Researcher: The target is an archaeal nucleoside 2-deoxyribosyltransferase: MKKVFIGQAVTGQDIESLKKEMERVYSALSQAGYKPYSTLEEEGRNKFQKAGDWIRHAFETIDKHDIFLAIVRTEHRSEGMLMEIGYVLSKKKKLVLAINKNVKNSYLADVADEVIEWETLDELESKLEKLKI

The starting antibody Fv, numbered sequentially along each chain, is: VH: EVQLQESGPSLVKPSQTLSLTCSVTGDSVSSDYWSWIRKFPGNKLEYMGYISDSGSTYYHPSLKSRISITRDTSKNQYYLQLNSVTTEDTATYYCASYYLQVWGAGTTVTVSS VL: DIVLTQSPATLSVTPGDSVSLSCRASQSKTNWFHWYQQKSHESPRLLIKYAFILHSGIPSRFSGSGSGTDFTLSINSVETEDFGMYFCQQRYRKRVTFGGGTKLEIK

The two are predicted to dock like this:
């Protein structure tokens, strides 16, 4: 059973809206036979004092997963997500990129093992339900 | 925050139609999928079905011949109708969100003469 | 078509004990698998979603594990508010199935 860690930009987002979207992502991956997880589910529990502590915690969590799924919604480049991707590449862990079609000039597609392009959440959900890796 | 509340009769006679209402607050009934579940005496839970954001429905196969789930978007409510009830339909009925994370308080319906 | 078998039917423990509740699915279809708690005269409360994700507001003494056909809910150091009924639930496509429940009671 393959475990999927989901990385995404969180800072500056509407957290309740993001949680609602993540239910669709979790259900799609679970339907496809994966065990999804993201640190978004740790909101309110972990009280790290420094941003570096969060990143190191994320690395430890990624170590316990088989696949890193990066979800990119906009042109904004999250420092945290980029560090996580760098870690994933250095560990030779599987990197799947789910990138919105409206995002231009992304370097990330060149380093990913799989690329999923999407416009709507319905499309993303449908593609994740059928994900075979 | 989404909240759900069931309402309807607590007693229904055999062979009649059971009709329940779920009032939805904190979200639009037309913007999500909504479910009905029941719990029998003895703690057995049964998923009855849902109504989608487009108004399409899914029903549990064992109930398909006598169940109907509908909605009224102007009242922000959705409904359960169960035809030709028997004493075996005595249960606590819950409305719930599609992912079953938000549940109503439940309403107990007894089917008896 | 999926049947969920929960065991044991009743589990008697003293506060402070650590316990595991089992749920076996008749078929290995999906990890769309949840655990619920239900106390008397209350609606079900979601504890664990998608096999191992702790739901918002649920204490960390609860955890989920397993895959395929075998799923486990663990409670590390049971507290007095934890006594009640526990149900597993699995979803495959449109179908939703519940287990028969495990009663967690004070010894």
């Amino acid at each position: 059973m393959k475990k999927v860690f989901i990385g995404q930009a969180v800072t500056g987002q509407d957290i309740e809206s993001l949680k609602k979207e993540m239910e669709r992502v979790y259900s799609a991956l679970s339907q496809a036979g994966y065990k999804p997880y993201s640190t978004l589910e740790e909101e309110g529990r972990n009280k790290f004092q420094k941003a570096g502590d969060w990143i190191r915690h994320a690395f430890e969590t990624i170590d316990k997963h088989d696949i890193f799924l990066a979800i990119v919604r906009t042109e904004h480049r999250s420092e945290g997500m980029l560090m996580e991707i760098g870690y994933v590449l250095s560990k030779k862990k599987k990197l799947v990129l789910a990138i919105n079609k409206n995002v231009k000039n992304s370097y990330l597609a060149d380093v990913a093992d799989e690329v999923i392009e999407w416009e709507t959440l319905d499309e993303l959900e449908s593609k994740l339900e059928k994900l075979k890796i | 925050e989404v909240q759900l509340q069931e309402s309807g009769p607590s007693l229904v006679k055999p062979s009649q139609t059971l009709s329940l209402t779920c009032s939805v607050t904190g979200d639009s009934v037309s913007s999500d999928y909504w479910s009905w579940i029941r719990k029998f005496p003895g703690n057995k839970l049964e998923y009855m079905g849902y109504i989608s954001d487009s108004g399409s429905t899914y029903y549990h196969p064992s109930l398909k011949s006598r169940i109907s789930i509908t909605r009224d978007t102007s009242k922000n409510q959705y409904y359960l109708q169960l035809n030709s009830v028997t004493t075996e339909d005595t249960a606590t009925y819950y409305c719930a969100s599609y992912y079953l994370q938000v549940w109503g308080a439940g309403t107990t319906v007894t089917v008896s003469s | 078509d999926i049947v969920l078998t929960q065991s044991p039917a009743t589990l008697s423990v003293t506060p402070g004990d650590s316990v595991s509740l089992s749920c076996r699915a008749s078929q290995s279809k999906t990890n769309w698998f949840h655990w619920y708690q239900q106390k008397s005269h209350e609606s079900p409360r979601l504890l664990i979603k998608y096999a191992f994700i702790l739901h918002s507001g649920i204490p960390s003494r609860f955890s989920g594990s397993g895959s395929g056909t075998d799923f486990t809910l663990s409670i590390n150091s049971v507290e007095t508010e934890d006594f009640g009924m526990y149900f597993c639930q699995q979803r495959y496509r449109k179908r939703v199935t519940f287990g028969g429940g495990t009663k967690l009671e004070i010894k």

Modeller: Every structure and binding outcome here is computed, not measured.

Researcher: The first trial is VL W32N, in CDR-L1. What happens without the tryptophan lying against target S27 and Q31?

Modeller: The mutation is predicted to improve binding, so this becomes the working design. N32 hydrogen-bonds to S27, although VL R93 loses a backbone bond to Q31. A small amide probably suits this polar stretch of helix better than a bulky ring.

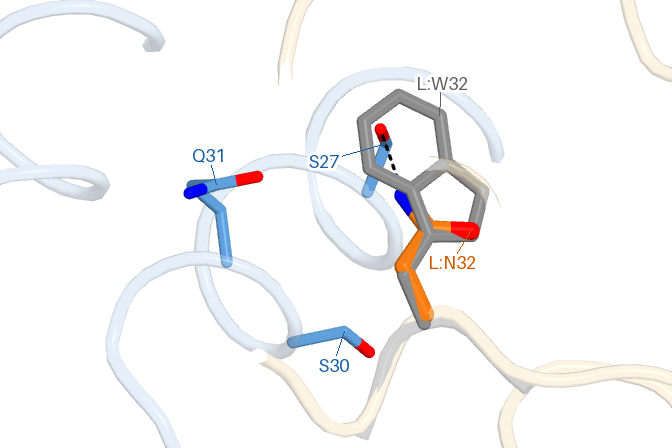
VL W32N beside target S27, S30 and Q31, with the old side chain gray, the new orange and target residues blue. Each close-up shows one of several predicted models, with close polar atoms joined by dashes; the text goes by what most predictions agree on, which may be fewer bonds.

Researcher: Next is VH D27Y with VL F52E/Y92R. D27 forms a salt bridge with target K20, F52 rests on K35, and Y92 on Q31.

Modeller: Together they are predicted to improve binding, and all three carry forward. Y27 lies against K20, E52 adds a salt bridge while still packing on K35, and R92 only grazes Q31. VH D53 also pairs with target R24. Matching K35's charge plausibly helps, but no single mutation can take the credit.

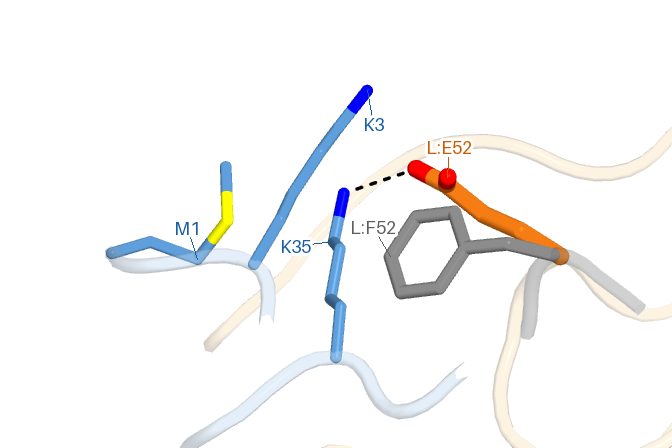
VL F52E with target M1, K3 and K35.

Researcher: What about VL T30P/Y50W/E52W? T30 hydrogen-bonds to the target's S30 backbone, and E52 pairs with K35. Y50, in CDR-L2, bonds to E23's side chain and backbone and covers Y26 and S27.

Modeller: That is predicted to impair binding severely. P30 and W50 lose the bonds to target backbone, and W52 contacts K35 and Y37 without a salt bridge. Several polar anchors vanish together, so the cause is hard to assign.

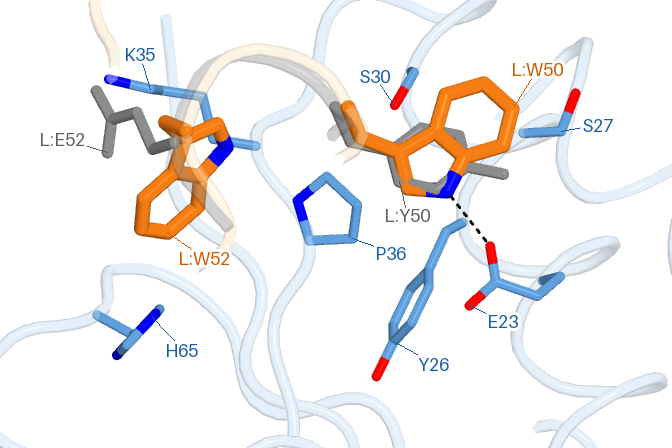
VL Y50W/E52W with target E23, Y26, S27, S30, K35, P36 and H65.

Researcher: And VL Y50D/L54E/R91P? Besides Y50's hold on target E23, this changes L54, which leans on R45, and R91, which brushes Q31.

Modeller: Binding is predicted to be greatly impaired, with no reliable pose to read contacts from. Aspartate could repel E23, and proline could distort CDR-L3, but both are guesses.

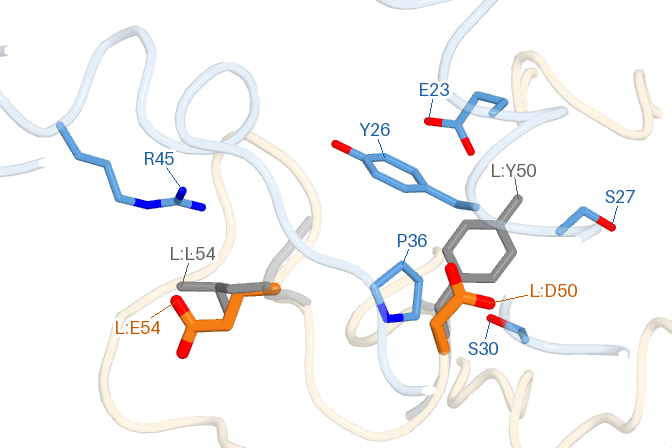
VL Y50D/L54E overlaid on the earlier pose, with target E23, Y26, S27, S30, P36 and R45.

Researcher: Now VL T30P alone, replacing the threonine bonded to the target's S30 backbone.

Modeller: It is predicted to impair binding. Proline only skims S30 and Q31, and neighbouring VL N31 loses its bond to the G33 backbone. Proline cannot donate a hydrogen bond and may also shift the loop.

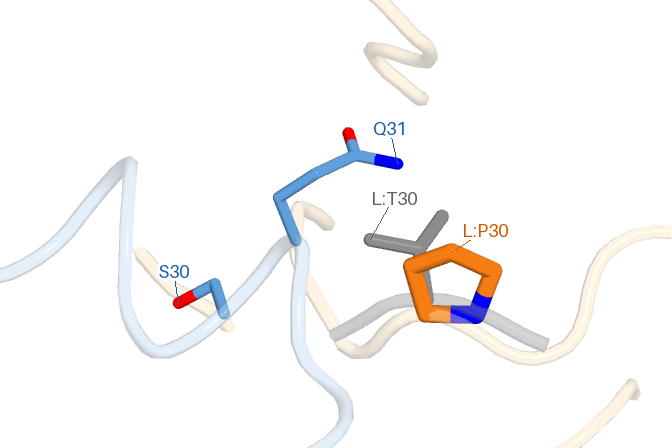
VL T30P with target S30 and Q31.

Researcher: How does VH Y27F/Y99S with VL I53L fare? Y27 rests on target K20. Y99, in CDR-H3, covers E23, R24 and S27 and bonds to E125. I53 sits against Y26, Y37 and E41.

Modeller: The set is predicted to impair binding heavily, and no dependable pose emerges. Serine would leave much of the helix under Y99 uncovered, though the other mutations may contribute.

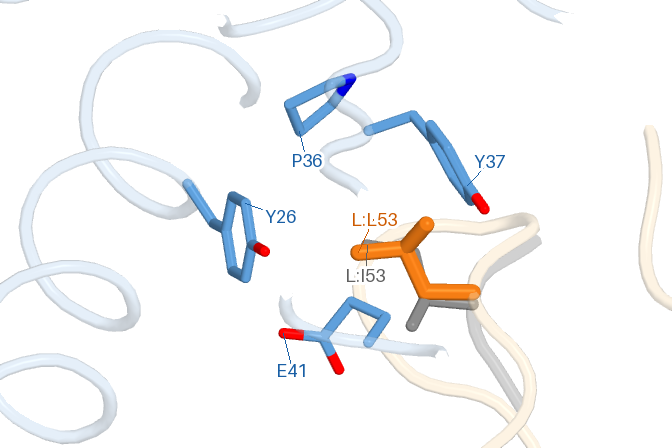
VL I53L with target Y26, P36, Y37 and E41.

Researcher: Take VL Y50W by itself, replacing the tyrosine that bonds twice to target E23 and covers Y26 and S27.

Modeller: Even alone, it is predicted to impair binding sharply. Tryptophan keeps the packing and reaches S30, but loses the E23 backbone bond. VL T30 and N31 now bond to the S30 side chain, while bonds to the S30 and G33 backbone disappear. The larger ring seems to displace CDR-L1.

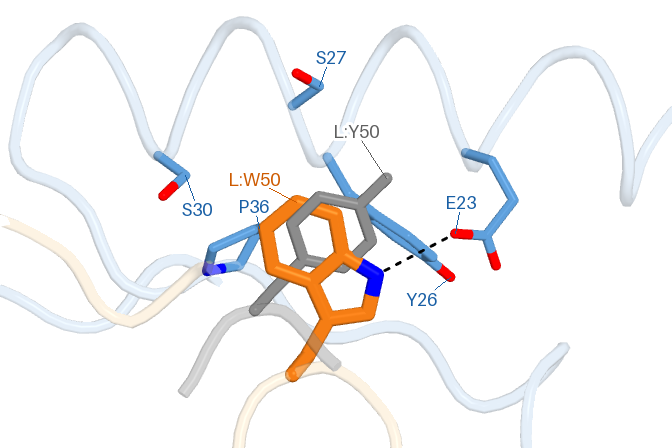
VL Y50W with target E23, Y26, S27, S30 and P36.

Researcher: Next comes VH Y99W with VL R92N. Y99 spans target E23, R24 and S27 and bonds to E125, while R92 hardly reaches Q31.

Modeller: This pair is predicted to improve binding and joins the working design. W99 covers the same helix residues without the E125 bond, N92 hydrogen-bonds to Q31, and VH Y27 gains a bond to K20. The broader ring or the new bonds could be responsible.

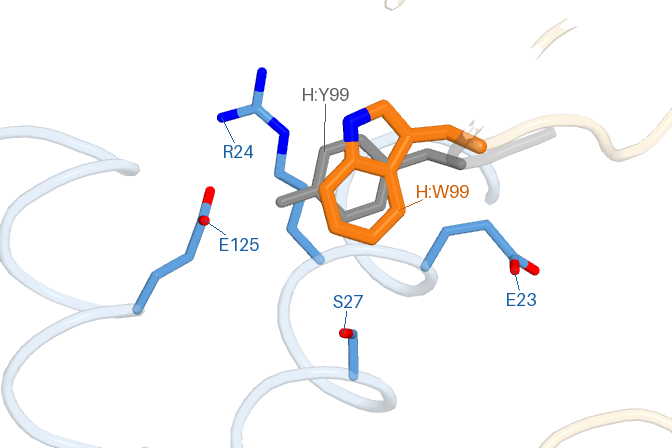
VH Y99W with target E23, R24, S27 and E125.

Researcher: What of VH Y27F with VL E52N/R93V? Y27 packs against and bonds to target K20, and E52 pairs with K35. R93, in CDR-L3, holds Q31 and forms a salt bridge with E129.

Modeller: They are predicted to impair binding substantially. F27 and N52 scarcely meet their lysines, and V93 keeps only the backbone bond to Q31. Losing two salt bridges and a hydroxyl probably outweighs a new pairing of VL K94 with target E125.

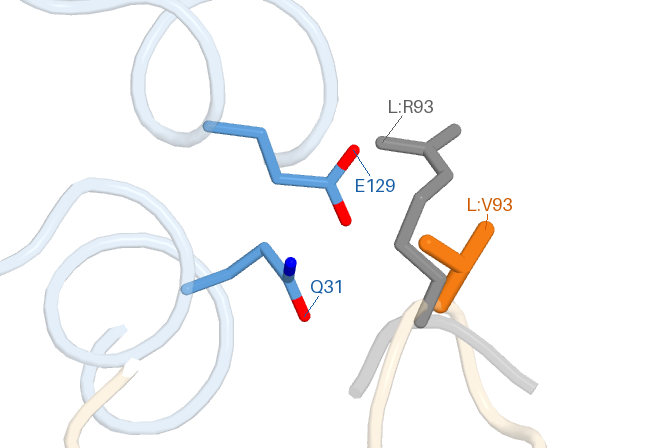
VL R93V with target Q31 and E129.

Researcher: Consider VL N31Y/N32L/H55Q. N31 bonds to the target backbone at S30, G33 and Y34, N32 bonds to S27, and H55's backbone bonds to R45.

Modeller: Predicted binding is badly impaired, and the model finds no convincing pose. The asparagines fit a polar spot where the helix ends, which larger, greasier residues may not tolerate. H55Q's share is unknown.

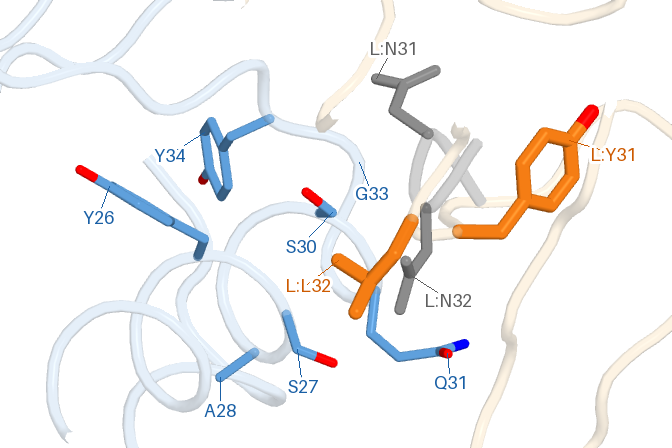
VL N31Y/N32L overlaid on the earlier pose, with target Y26, S27, A28, S30, Q31, G33 and Y34.

Researcher: And VL I53L/R91Y? I53 nestles against target Y26, Y37 and E41, while R91 just grazes Q31.

Modeller: The two are predicted to impair binding. Leucine keeps both tyrosines but loses E41, Y91 adds no real contact, and VL R93 stops packing on Q31. Leucine's branching may fit less well, but R91Y could equally be the cause.

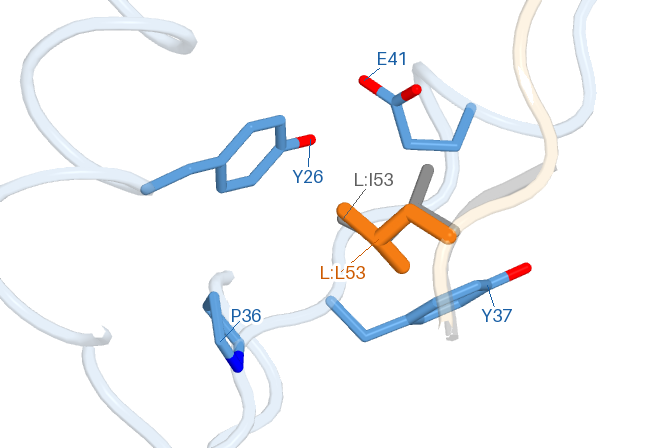
VL I53L with target Y26, P36, Y37 and E41.

Researcher: VL E52D shortens the acid that packs on and pairs with target K35. Does length matter?

Modeller: Apparently, since this is predicted to impair binding. The salt bridge survives, but the packing on K35 goes, as does VL I53's contact with Y26. Glutamate's extra carbon probably lets it lie along the lysine while reaching its charge.

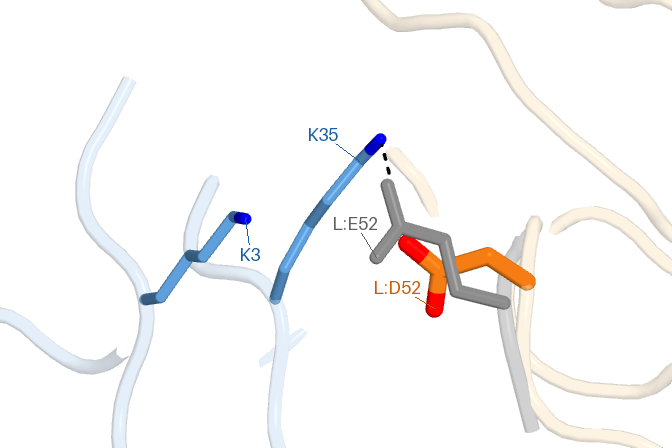
VL E52D with target K3 and K35.

Researcher: What does VL I53M do where isoleucine meets target Y26, Y37 and E41?

Modeller: Predicted binding is essentially unchanged, so isoleucine stays. Methionine keeps all three contacts and adds P36. A flexible hydrophobic chain seems to fill the site about equally well.

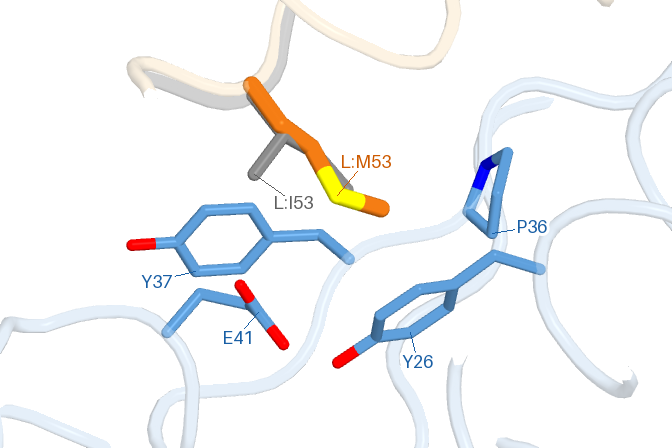
VL I53M with target Y26, P36, Y37 and E41.

Researcher: VL K49Q changes a framework lysine that forms salt bridges with target E23 and E41.

Modeller: This single mutation is predicted to impair binding drastically, leaving no trustworthy pose. Neutral glutamine cannot offset two neighbouring acids, so the positive charge is probably central.

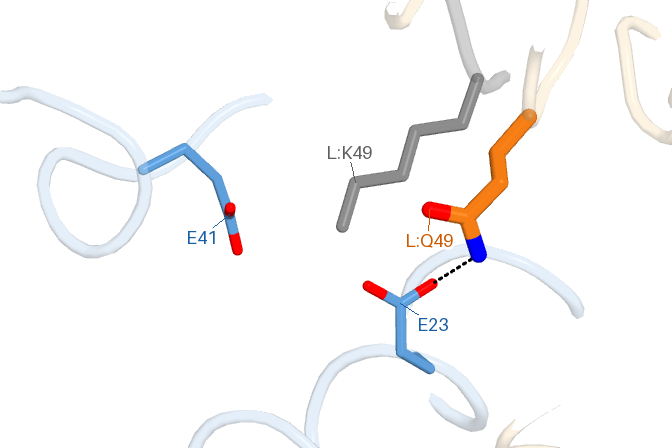
VL K49Q with target E23 and E41.

Researcher: And VL N92P, replacing the asparagine hydrogen-bonded to target Q31?

Modeller: Predicted binding stays about level, and the working design keeps N92. Proline makes only glancing contact with Q31, so that bond appears dispensable. This hints that VH Y99W drove the earlier paired gain, without establishing it.

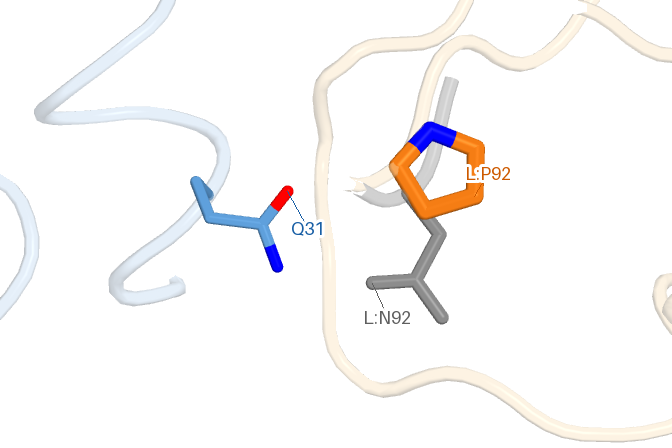
VL N92P with target Q31.

Researcher: Which design is best overall?

Modeller: The one carrying VH D27Y/Y99W and VL W32N/F52E/Y92N. It has a confidently modelled interface and is predicted to improve binding greatly over the start: VH: EVQLQESGPSLVKPSQTLSLTCSVTGYSVSSDYWSWIRKFPGNKLEYMGYISDSGSTYYHPSLKSRISITRDTSKNQYYLQLNSVTTEDTATYYCASYWLQVWGAGTTVTVSS VL: DIVLTQSPATLSVTPGDSVSLSCRASQSKTNNFHWYQQKSHESPRLLIKYAEILHSGIPSRFSGSGSGTDFTLSINSVETEDFGMYFCQQRNRKRVTFGGGTKLEIK

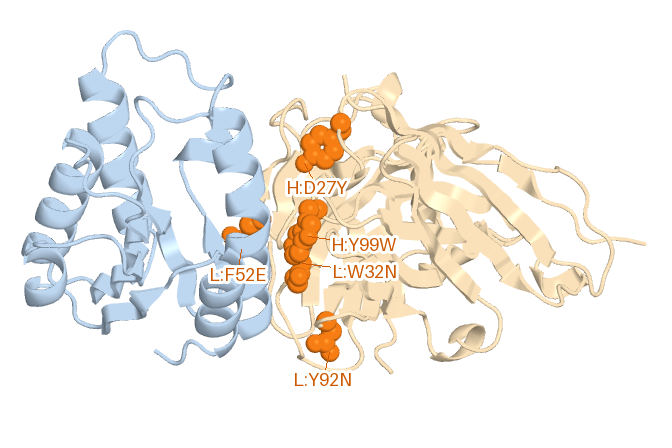
The final complex, with the target pale blue, the binder pale orange and side chains changed from the start as orange spheres.

Researcher: So what does this target want from a binder?

Modeller: The predictions favor an interface built mainly on VL: lysine at 49 for target E23 and E41, tyrosine at 50 against the helix, and glutamate at 52 for K35. They favor small polar residues at VL 30 to 32, bonding to S27 and the backbone around S30, and isoleucine or methionine at VL 53 against Y26 and Y37. VL 92 is more forgiving.

Support is less direct for VH W99 over the helix, VH Y27 on K20 and VL R93 by E129, since these change only in combinations. In VL, the predictions argue against neutralizing K49, enlarging Y50, shortening E52, or putting proline at 30 or tryptophan at 32.